Client: The target is a bacterial cobalamin-binding protein, with this sequence: MIDDLGAEVPVTRPVQRVVSLVPSITEAIAKTCPQTLVGCTDYCIRPADLEVVVGQPVARVRGTKNPDRRAIVGLHPDLVVANQEENRKHDVILLRQAGVPVWVTRIDTVDEAVFSLTRLFEEGFGVRCPQWLEEADRQWREPWCGEVLSAVTAVWRDPWICVGPDTYIADVLRHVGVQPIDLPGGARYPHAALDDLVAARPDRVILPDEPYQFGPDDAGAFPDLDVRLVDGQKLAWYGPSMVGARQYLSSALR

The starting minibinder is: GKMTFKEFKYKYGIENRPASAEKLRKALKEEGFDFSEDDAEVIYEILFTNEELDEMSEEEIIDYIAEDLAGVIDMDDEEEFARLVQVTYDYRMR

A model of the two together, with the target as the first chain:
Amino acid sequence: MIDDLGAEVPVTRPVQRVVSLVPSITEAIAKTCPQTLVGCTDYCIRPADLEVVVGQPVARVRGTKNPDRRAIVGLHPDLVVANQEENRKHDVILLRQAGVPVWVTRIDTVDEAVFSLTRLFEEGFGVRCPQWLEEADRQWREPWCGEVLSAVTAVWRDPWICVGPDTYIADVLRHVGVQPIDLPGGARYPHAALDDLVAARPDRVILPDEPYQFGPDDAGAFPDLDVRLVDGQKLAWYGPSMVGARQYLSSALR
Amino acid sequence: GKMTFKEFKYKYGIENRPASAEKLRKALKEEGFDFSEDDAEVIYEILFTNEELDEMSEEEIIDYIAEDLAGVIDMDDEEEFARLVQVTYDYRMR
Repeated sequence: MIDDLGAEVPVTRPVQRVVSLVPSITEAIAKTCPQTLVGCTDYCIRPADLEVVVGQPVARVRGTKNPDRRAIVGLHPDLVVANQEENRKHDVILLRQAGVPVWVTRIDTVDEAVFSLTRLFEEGFGVRCPQWLEEADRQWREPWCGEVLSAVTAVWRDPWICVGPDTYIADVLRHVGVQPIDLPGGARYPHAALDDLVAARPDRVILPDEPYQFGPDDAGAFPDLDVRLVDGQKLAWYGPSMVGARQYLSSALR
Repeated sequence: GKMTFKEFKYKYGIENRPASAEKLRKALKEEGFDFSEDDAEVIYEILFTNEELDEMSEEEIIDYIAEDLAGVIDMDDEEEFARLVQVTYDYRMR
């Protein structure tokens, strides 16, 4: 089997023991193939009672940028699932050298999220595309056809760090008629000075509640702009939370 | 759960990693190690994306670097590998 980066992944069928290094994919597995999940990271906070939902213990293998490789190998997984943006390349290399099959996803657009997750379940797990993913595809399939608003989306404060144009979040926003302004520097998540964000005169300032926990007090940094506090999961997670998120974001941002 | 900026930086890899890895690649070339861009990115990850290193002793950091480099860099010369470990440690501590 071939992952999103073109690597061959030697999976033993049936897949019975999966470690997920990606919070949104952990949620996807918990909803689709709960019996397979044996490990995840400390950042895999959803669903909330994960072990109750999946019906067995799930080991925590530290963080996405510092996974406990020894613990992962010791779980004897049939498959480890990772993401190109969220996980470190050398951790993938070292897990593969230890004989662990690793499937790396690449998800930078809504279409890629649907396609990559479909391939992961059908080709990787060998299961039918789940109904929630078919429903997400149906809800997100059509491009936006109405008026387009400009926005700045922050993911951190002090320093201010924003969402760049070539990210999954940016593509989610485009599907609800919100165009992220292009900030200088070419980074996927550029640093920005507050004065530059204000001077850009966006139609919206979008403050999600994760990764930085923006709240109503943070709107005070933009007193003359239209600040929208939003659910960060609905903005950034490619998984079951995609269902209903397009309508939520359209309502919250327009 | 309020995430610190250090945790955020490590979790999301927010830095301009290609430019930082290219700076490292050039610094290593000056020390006689000619790595590809892909290898330099991997070496950069080893040096700068594990926040636990900030709490380790010099000996512990050197052992960590040696272990992870040995898994990803193919170098038969033990003396040159030991020199690479020291050079990369020194680069991190700048």

Consultant: Every structure and binding outcome here is a prediction, with no affinity measurement behind it.

Client: What do the binder replacements F5Y and E78D do?

Consultant: F5, in the first helix, rests against target W156, P159 and I161, while E78 has no lasting contact. Predicted binding is essentially unchanged, so the starting design remains the template, the best so far. Y5 keeps the same partners, suggesting room for a hydroxyl.

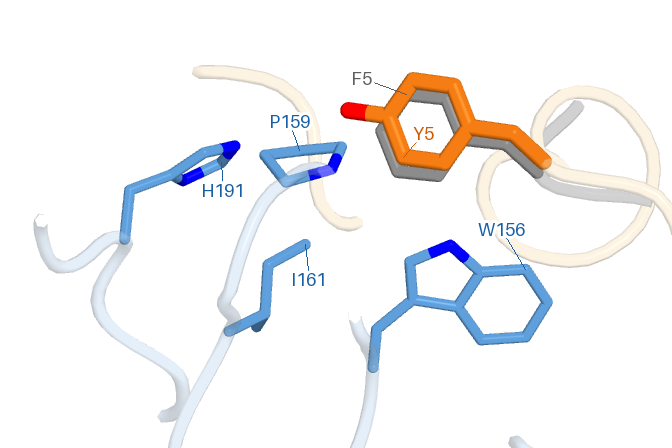
F5Y beside target W156, P159 and I161, with the old side chain gray, the new one orange and target residues blue. These views use one predicted model apiece and draw its polar contacts as dashes; only those that persist from model to model count as bonds in the text.

Client: What about Y12F with E52N?

Consultant: Y12 lies against target P211, and E52 forms a salt bridge with target R62. Predicted affinity holds steady, and the template stays. F12 still meets P211, so the ring probably matters more than its hydroxyl. N52 trades the bridge for a hydrogen bond to target N66.

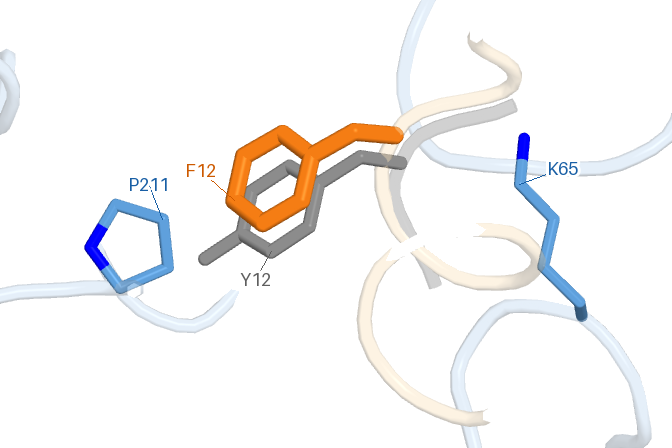
Y12F with target K65 and P211.

Client: And S20E, K26E and N50D together?

Consultant: S20 and K26, in the second helix, make no stable target contact, and loop residue N50 grazes target N66 and R88. This mutant is predicted to strengthen binding and becomes the template. Contacts at these positions stay the same. Added negative charge may suit a site rich in arginine and lysine, but no single replacement can be credited.

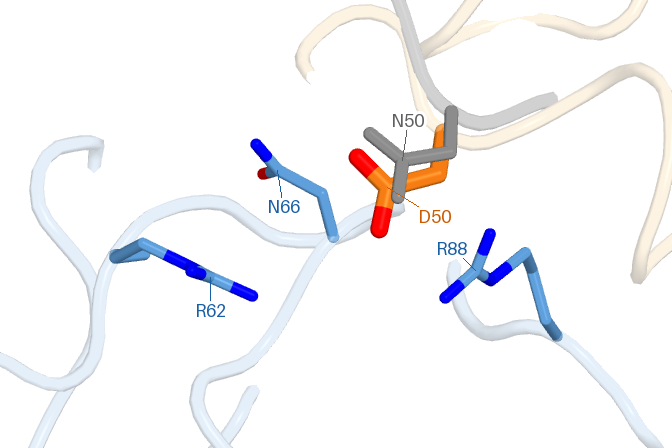
N50D near target R62, N66 and R88.

Client: How do F8M, D50N and D68K fare?

Consultant: F8 nestles among target V155, W156, I161 and P211. D50 skims target N66 and R88, while D68 pairs with target R69 and touches L94. Predicted affinity falls sharply, and no reliable bound arrangement emerges. Losing the aromatic ring, removing an acid or putting lysine beside R69 could each contribute.

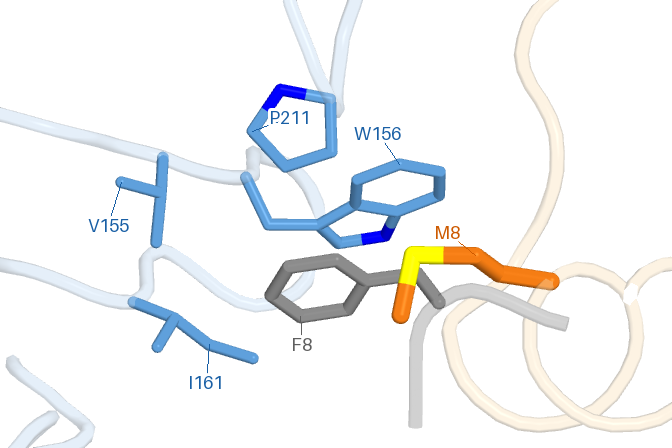
F8M among target V155, W156, I161 and P211.

Client: Suppose F5Y comes with T88L?

Consultant: F5 sits on the target's W156 patch, and binder T88, in the sixth helix, has no steady partner. Predicted binding is stronger, so both join the template. Y5 keeps target W156 and P159 but leaves I161, and L88 makes no lasting contact. Elsewhere, D50 settles against target N66 and D68 against H90. F5Y made no difference alongside E78D, so T88L may help indirectly, though it is never tried alone.

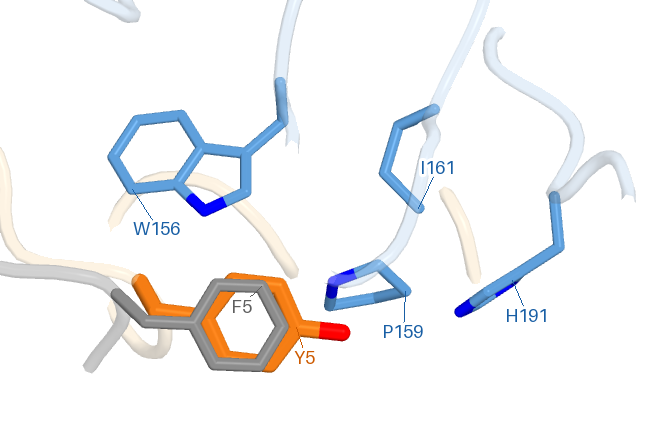
F5Y with target W156, P159, I161 and H191.

Client: What happens with D50Q and Y64T?

Consultant: D50 leans on target N66, and Y64, in the fifth helix, hydrogen-bonds to target R88. The pair is computed to be unfavorable and is dropped. Q50 only brushes target R69, R88 and H90, T64 loses steady contact, and D68 lets go of H90. Either the lost charge or the shorter reach at 64 could be responsible.

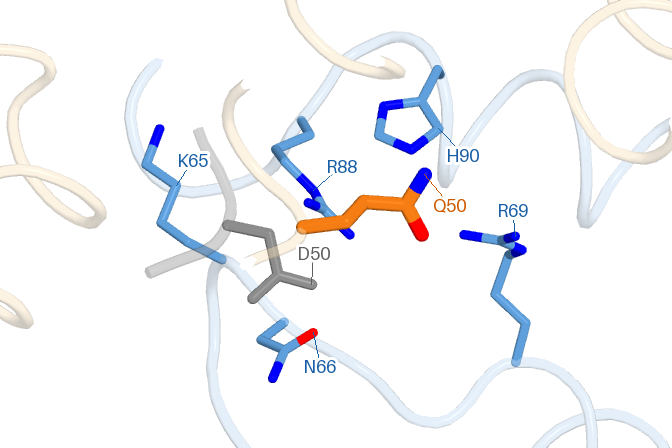
D50Q near target N66, R69, R88 and H90.

Client: What of E45K, D50E and E67Q?

Consultant: E45, in the third helix, hydrogen-bonds to the backbone of target K89 and H90 and to the H90 side chain. D50 touches target N66, and E67 bridges to target R70. Predicted binding is far weaker, with no trustworthy placement of the binder. Lysine cannot accept E45's hydrogen bonds and glutamine cannot form a salt bridge, though the three effects are inseparable.

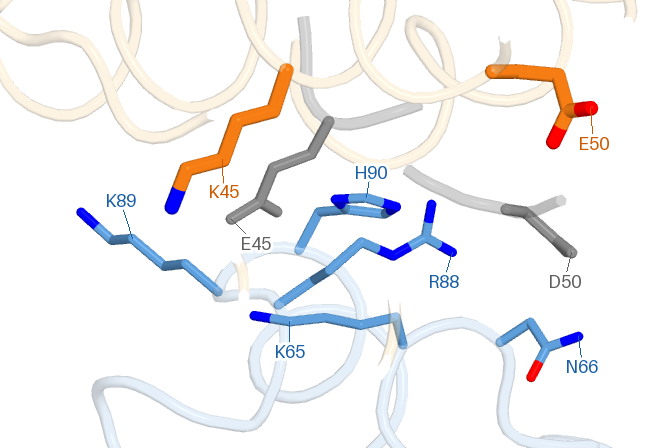
E45K and D50E with target N66, R88, K89 and H90.

Client: And G1K with E45R?

Consultant: G1, at the chain's tip, has no regular partner, while E45 holds the target's K89 and H90. This is predicted to weaken binding greatly, again leaving the binding mode uncertain. Both mutants with a positive residue at 45 fare badly, which suggests repulsion from target R88 and K89.

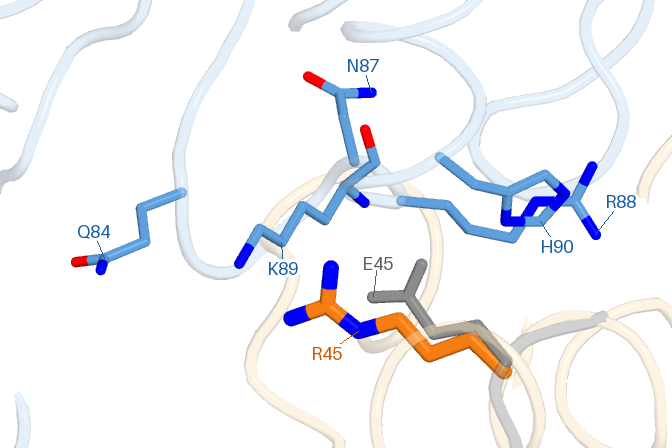
E45R laid onto the template's pose, near target R88, K89 and H90.

Client: How about V42E and E55K?

Consultant: V42, a turn before E45, touches target K89 and H90, and E55 has no persistent contact. Predicted affinity rises, making this the template. E42 hydrogen-bonds to the backbone of both residues and to the H90 side chain, while E45 releases K89. E67 gains a salt bridge to target R69, and D68 one to R88. A carboxylate offers acceptors that valine lacks, so V42E is the likelier cause, although K55, still without contacts, may contribute.

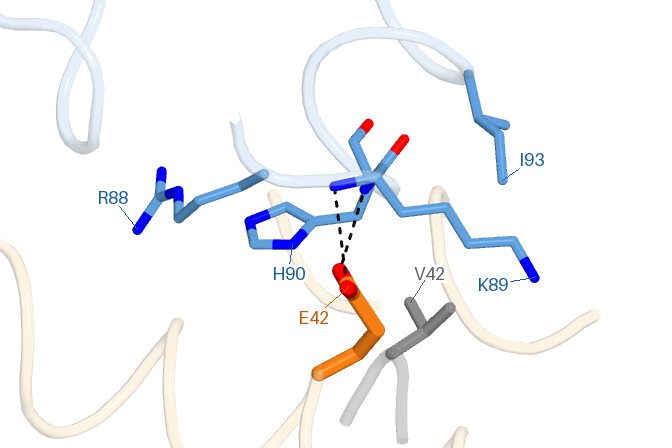
V42E beside target R88, K89, H90 and I93.

Client: What do A66E and D68E do?

Consultant: A66 makes no steady contact. D68 bridges target R69 and R88 and hydrogen-bonds to H90, close to the target's acidic D91. Predicted binding weakens, so neither is kept. E68 retains those interactions and E66 adds none, leaving the decline unexplained by contacts. Extra negative charge is evidently no guarantee.

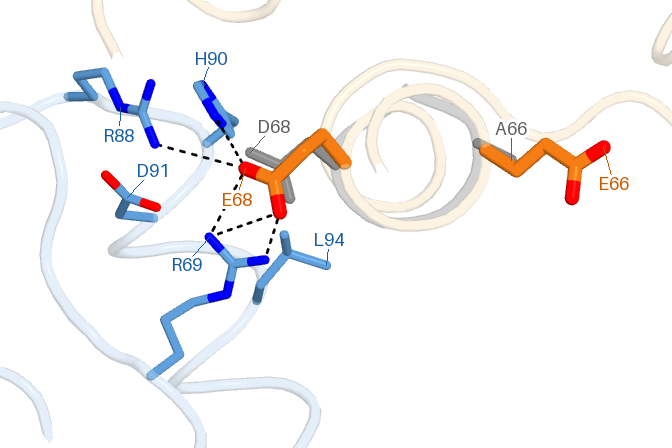
D68E and A66E, with target R69, R88, H90 and D91.

Client: And E42T with D68N?

Consultant: Both acids hydrogen-bond to target H90, with E42 also holding the target backbone and D68 pairing with the two arginines. The computed effect is unfavorable. T42 merely touches H90. N68 hydrogen-bonds to R69 and H90 but forms no salt bridges, and E67 loses its bridge to R69. New contacts from V72 to target I93 and L94 apparently cannot compensate.

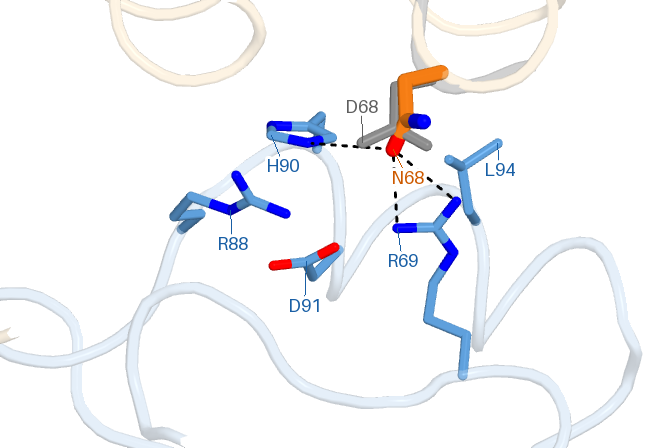
D68N among target R69, R88, H90 and L94.

Client: What about Y10F and N16E?

Consultant: Y10 has only glancing contact with target K65, as loop residue N16 does with target H191. Predicted affinity drops, and the template stands. Yet F10 now lies against target K65 and N66, and E16 hydrogen-bonds to H191, so the contacts do not account for the loss.

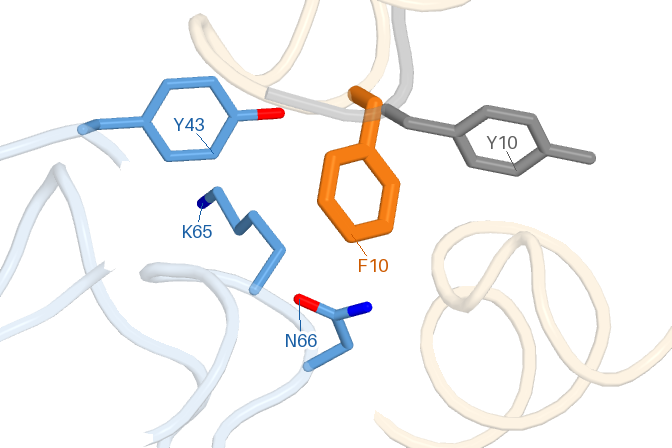
Y10F near target Y43, K65 and N66.

Client: How do T4M, Y12A and D68Q fare?

Consultant: T4 grazes target W156, Y12 covers target P211, and D68 links target R69, R88 and H90. The mutant is computed to be strongly unfavorable. M4 and A12 have no stable partners, and Q68 keeps hydrogen bonds but no salt bridges. D50 also loses the bridge to target R62 that it makes in the template. Removing both a ring and a charge probably weakens separate parts of the interface.

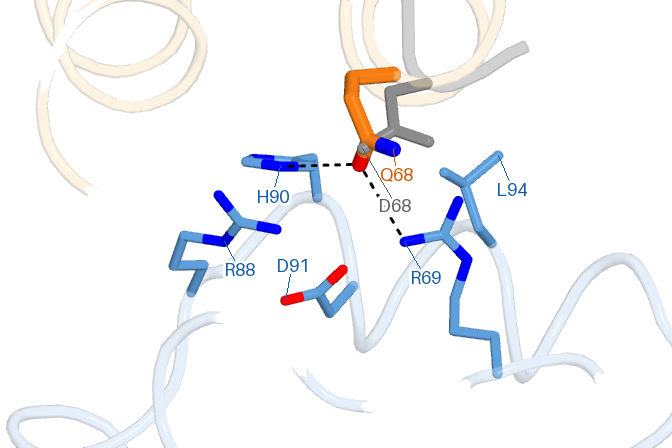
D68Q with target R69, R88, H90 and D91.

Client: And Y12E, I14Y and D50Q?

Consultant: Y12 meets target P211, I14 rests on target Y189, and D50 pairs with target R62 while hydrogen-bonding to N66. Predicted binding is much weaker. E12 lands near the like-charged target E86, Y14 leaves Y189 and scarcely reaches H191, and Q50 only leans on N66. Repulsion, lost nonpolar contact and the missing bridge are all plausible causes.

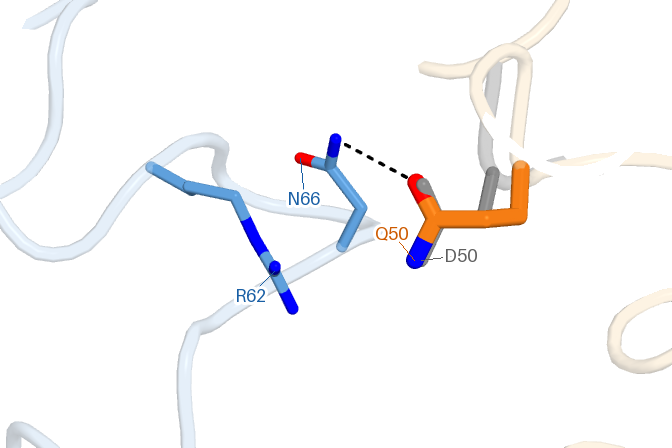
D50Q beside target R62 and N66.

Client: What happens with Y10F and E78D?

Consultant: Y10 just brushes target K65, and E78 has no steady contact. These are predicted to weaken binding. F10 and D78 behave much like their predecessors, so contacts offer no explanation. Y10F appears in two weaker mutants, whereas E78D earlier accompanied no change, hinting that the hydroxyl matters, perhaps within the binder.

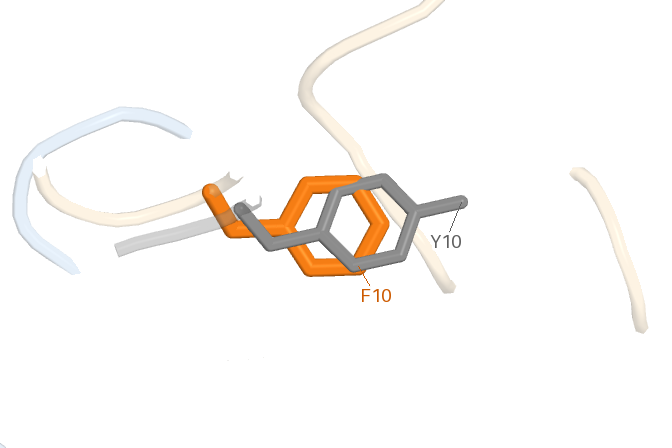
Y10F, with no target residue close enough to be drawn.

Client: Which design is best overall?

Consultant: The template carrying F5Y, S20E, K26E, V42E, N50D, E55K and T88L. Its predicted binding is far stronger than the starting design's, and its interface is modelled with confidence. Its sequence is: GKMTYKEFKYKYGIENRPAEAEKLREALKEEGFDFSEDDAEEIYEILFTDEELDKMSEEEIIDYIAEDLAGVIDMDDEEEFARLVQVLYDYRMR

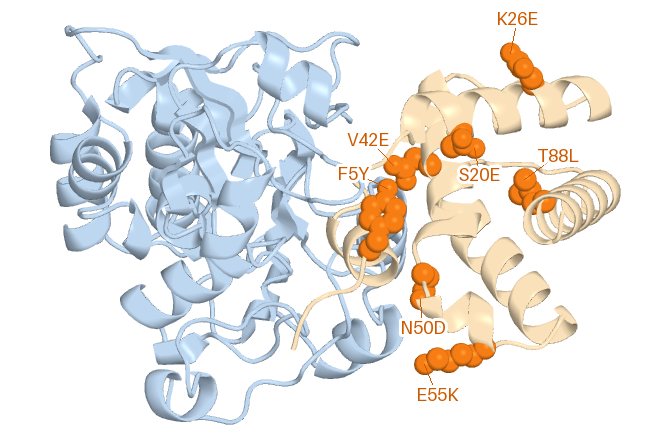
The final complex, with the target pale blue, the binder pale orange and side chains that differ from the start as orange spheres.

Client: What does this target want from a binder?

Consultant: The predictions favor well-placed acids facing its basic surface: binder E42 and E45 at the target's R88, K89 and H90, D50 at R62 and N66, and E67 and D68 at R69, R70 and R88. Aspartate looks preferable at 50 and 68. They also favor aromatic rings at binder 5, 8 and 12 against target W156, P159, I161 and P211, with isoleucine at 14 against Y189 and tyrosine retained at 10.

They disfavor positive residues at 45 or 68, neutral amides at 50 or 68, and small or acidic residues at 12. Because replacements always come in groups, each preference is an inference, firmest where several mutants agree.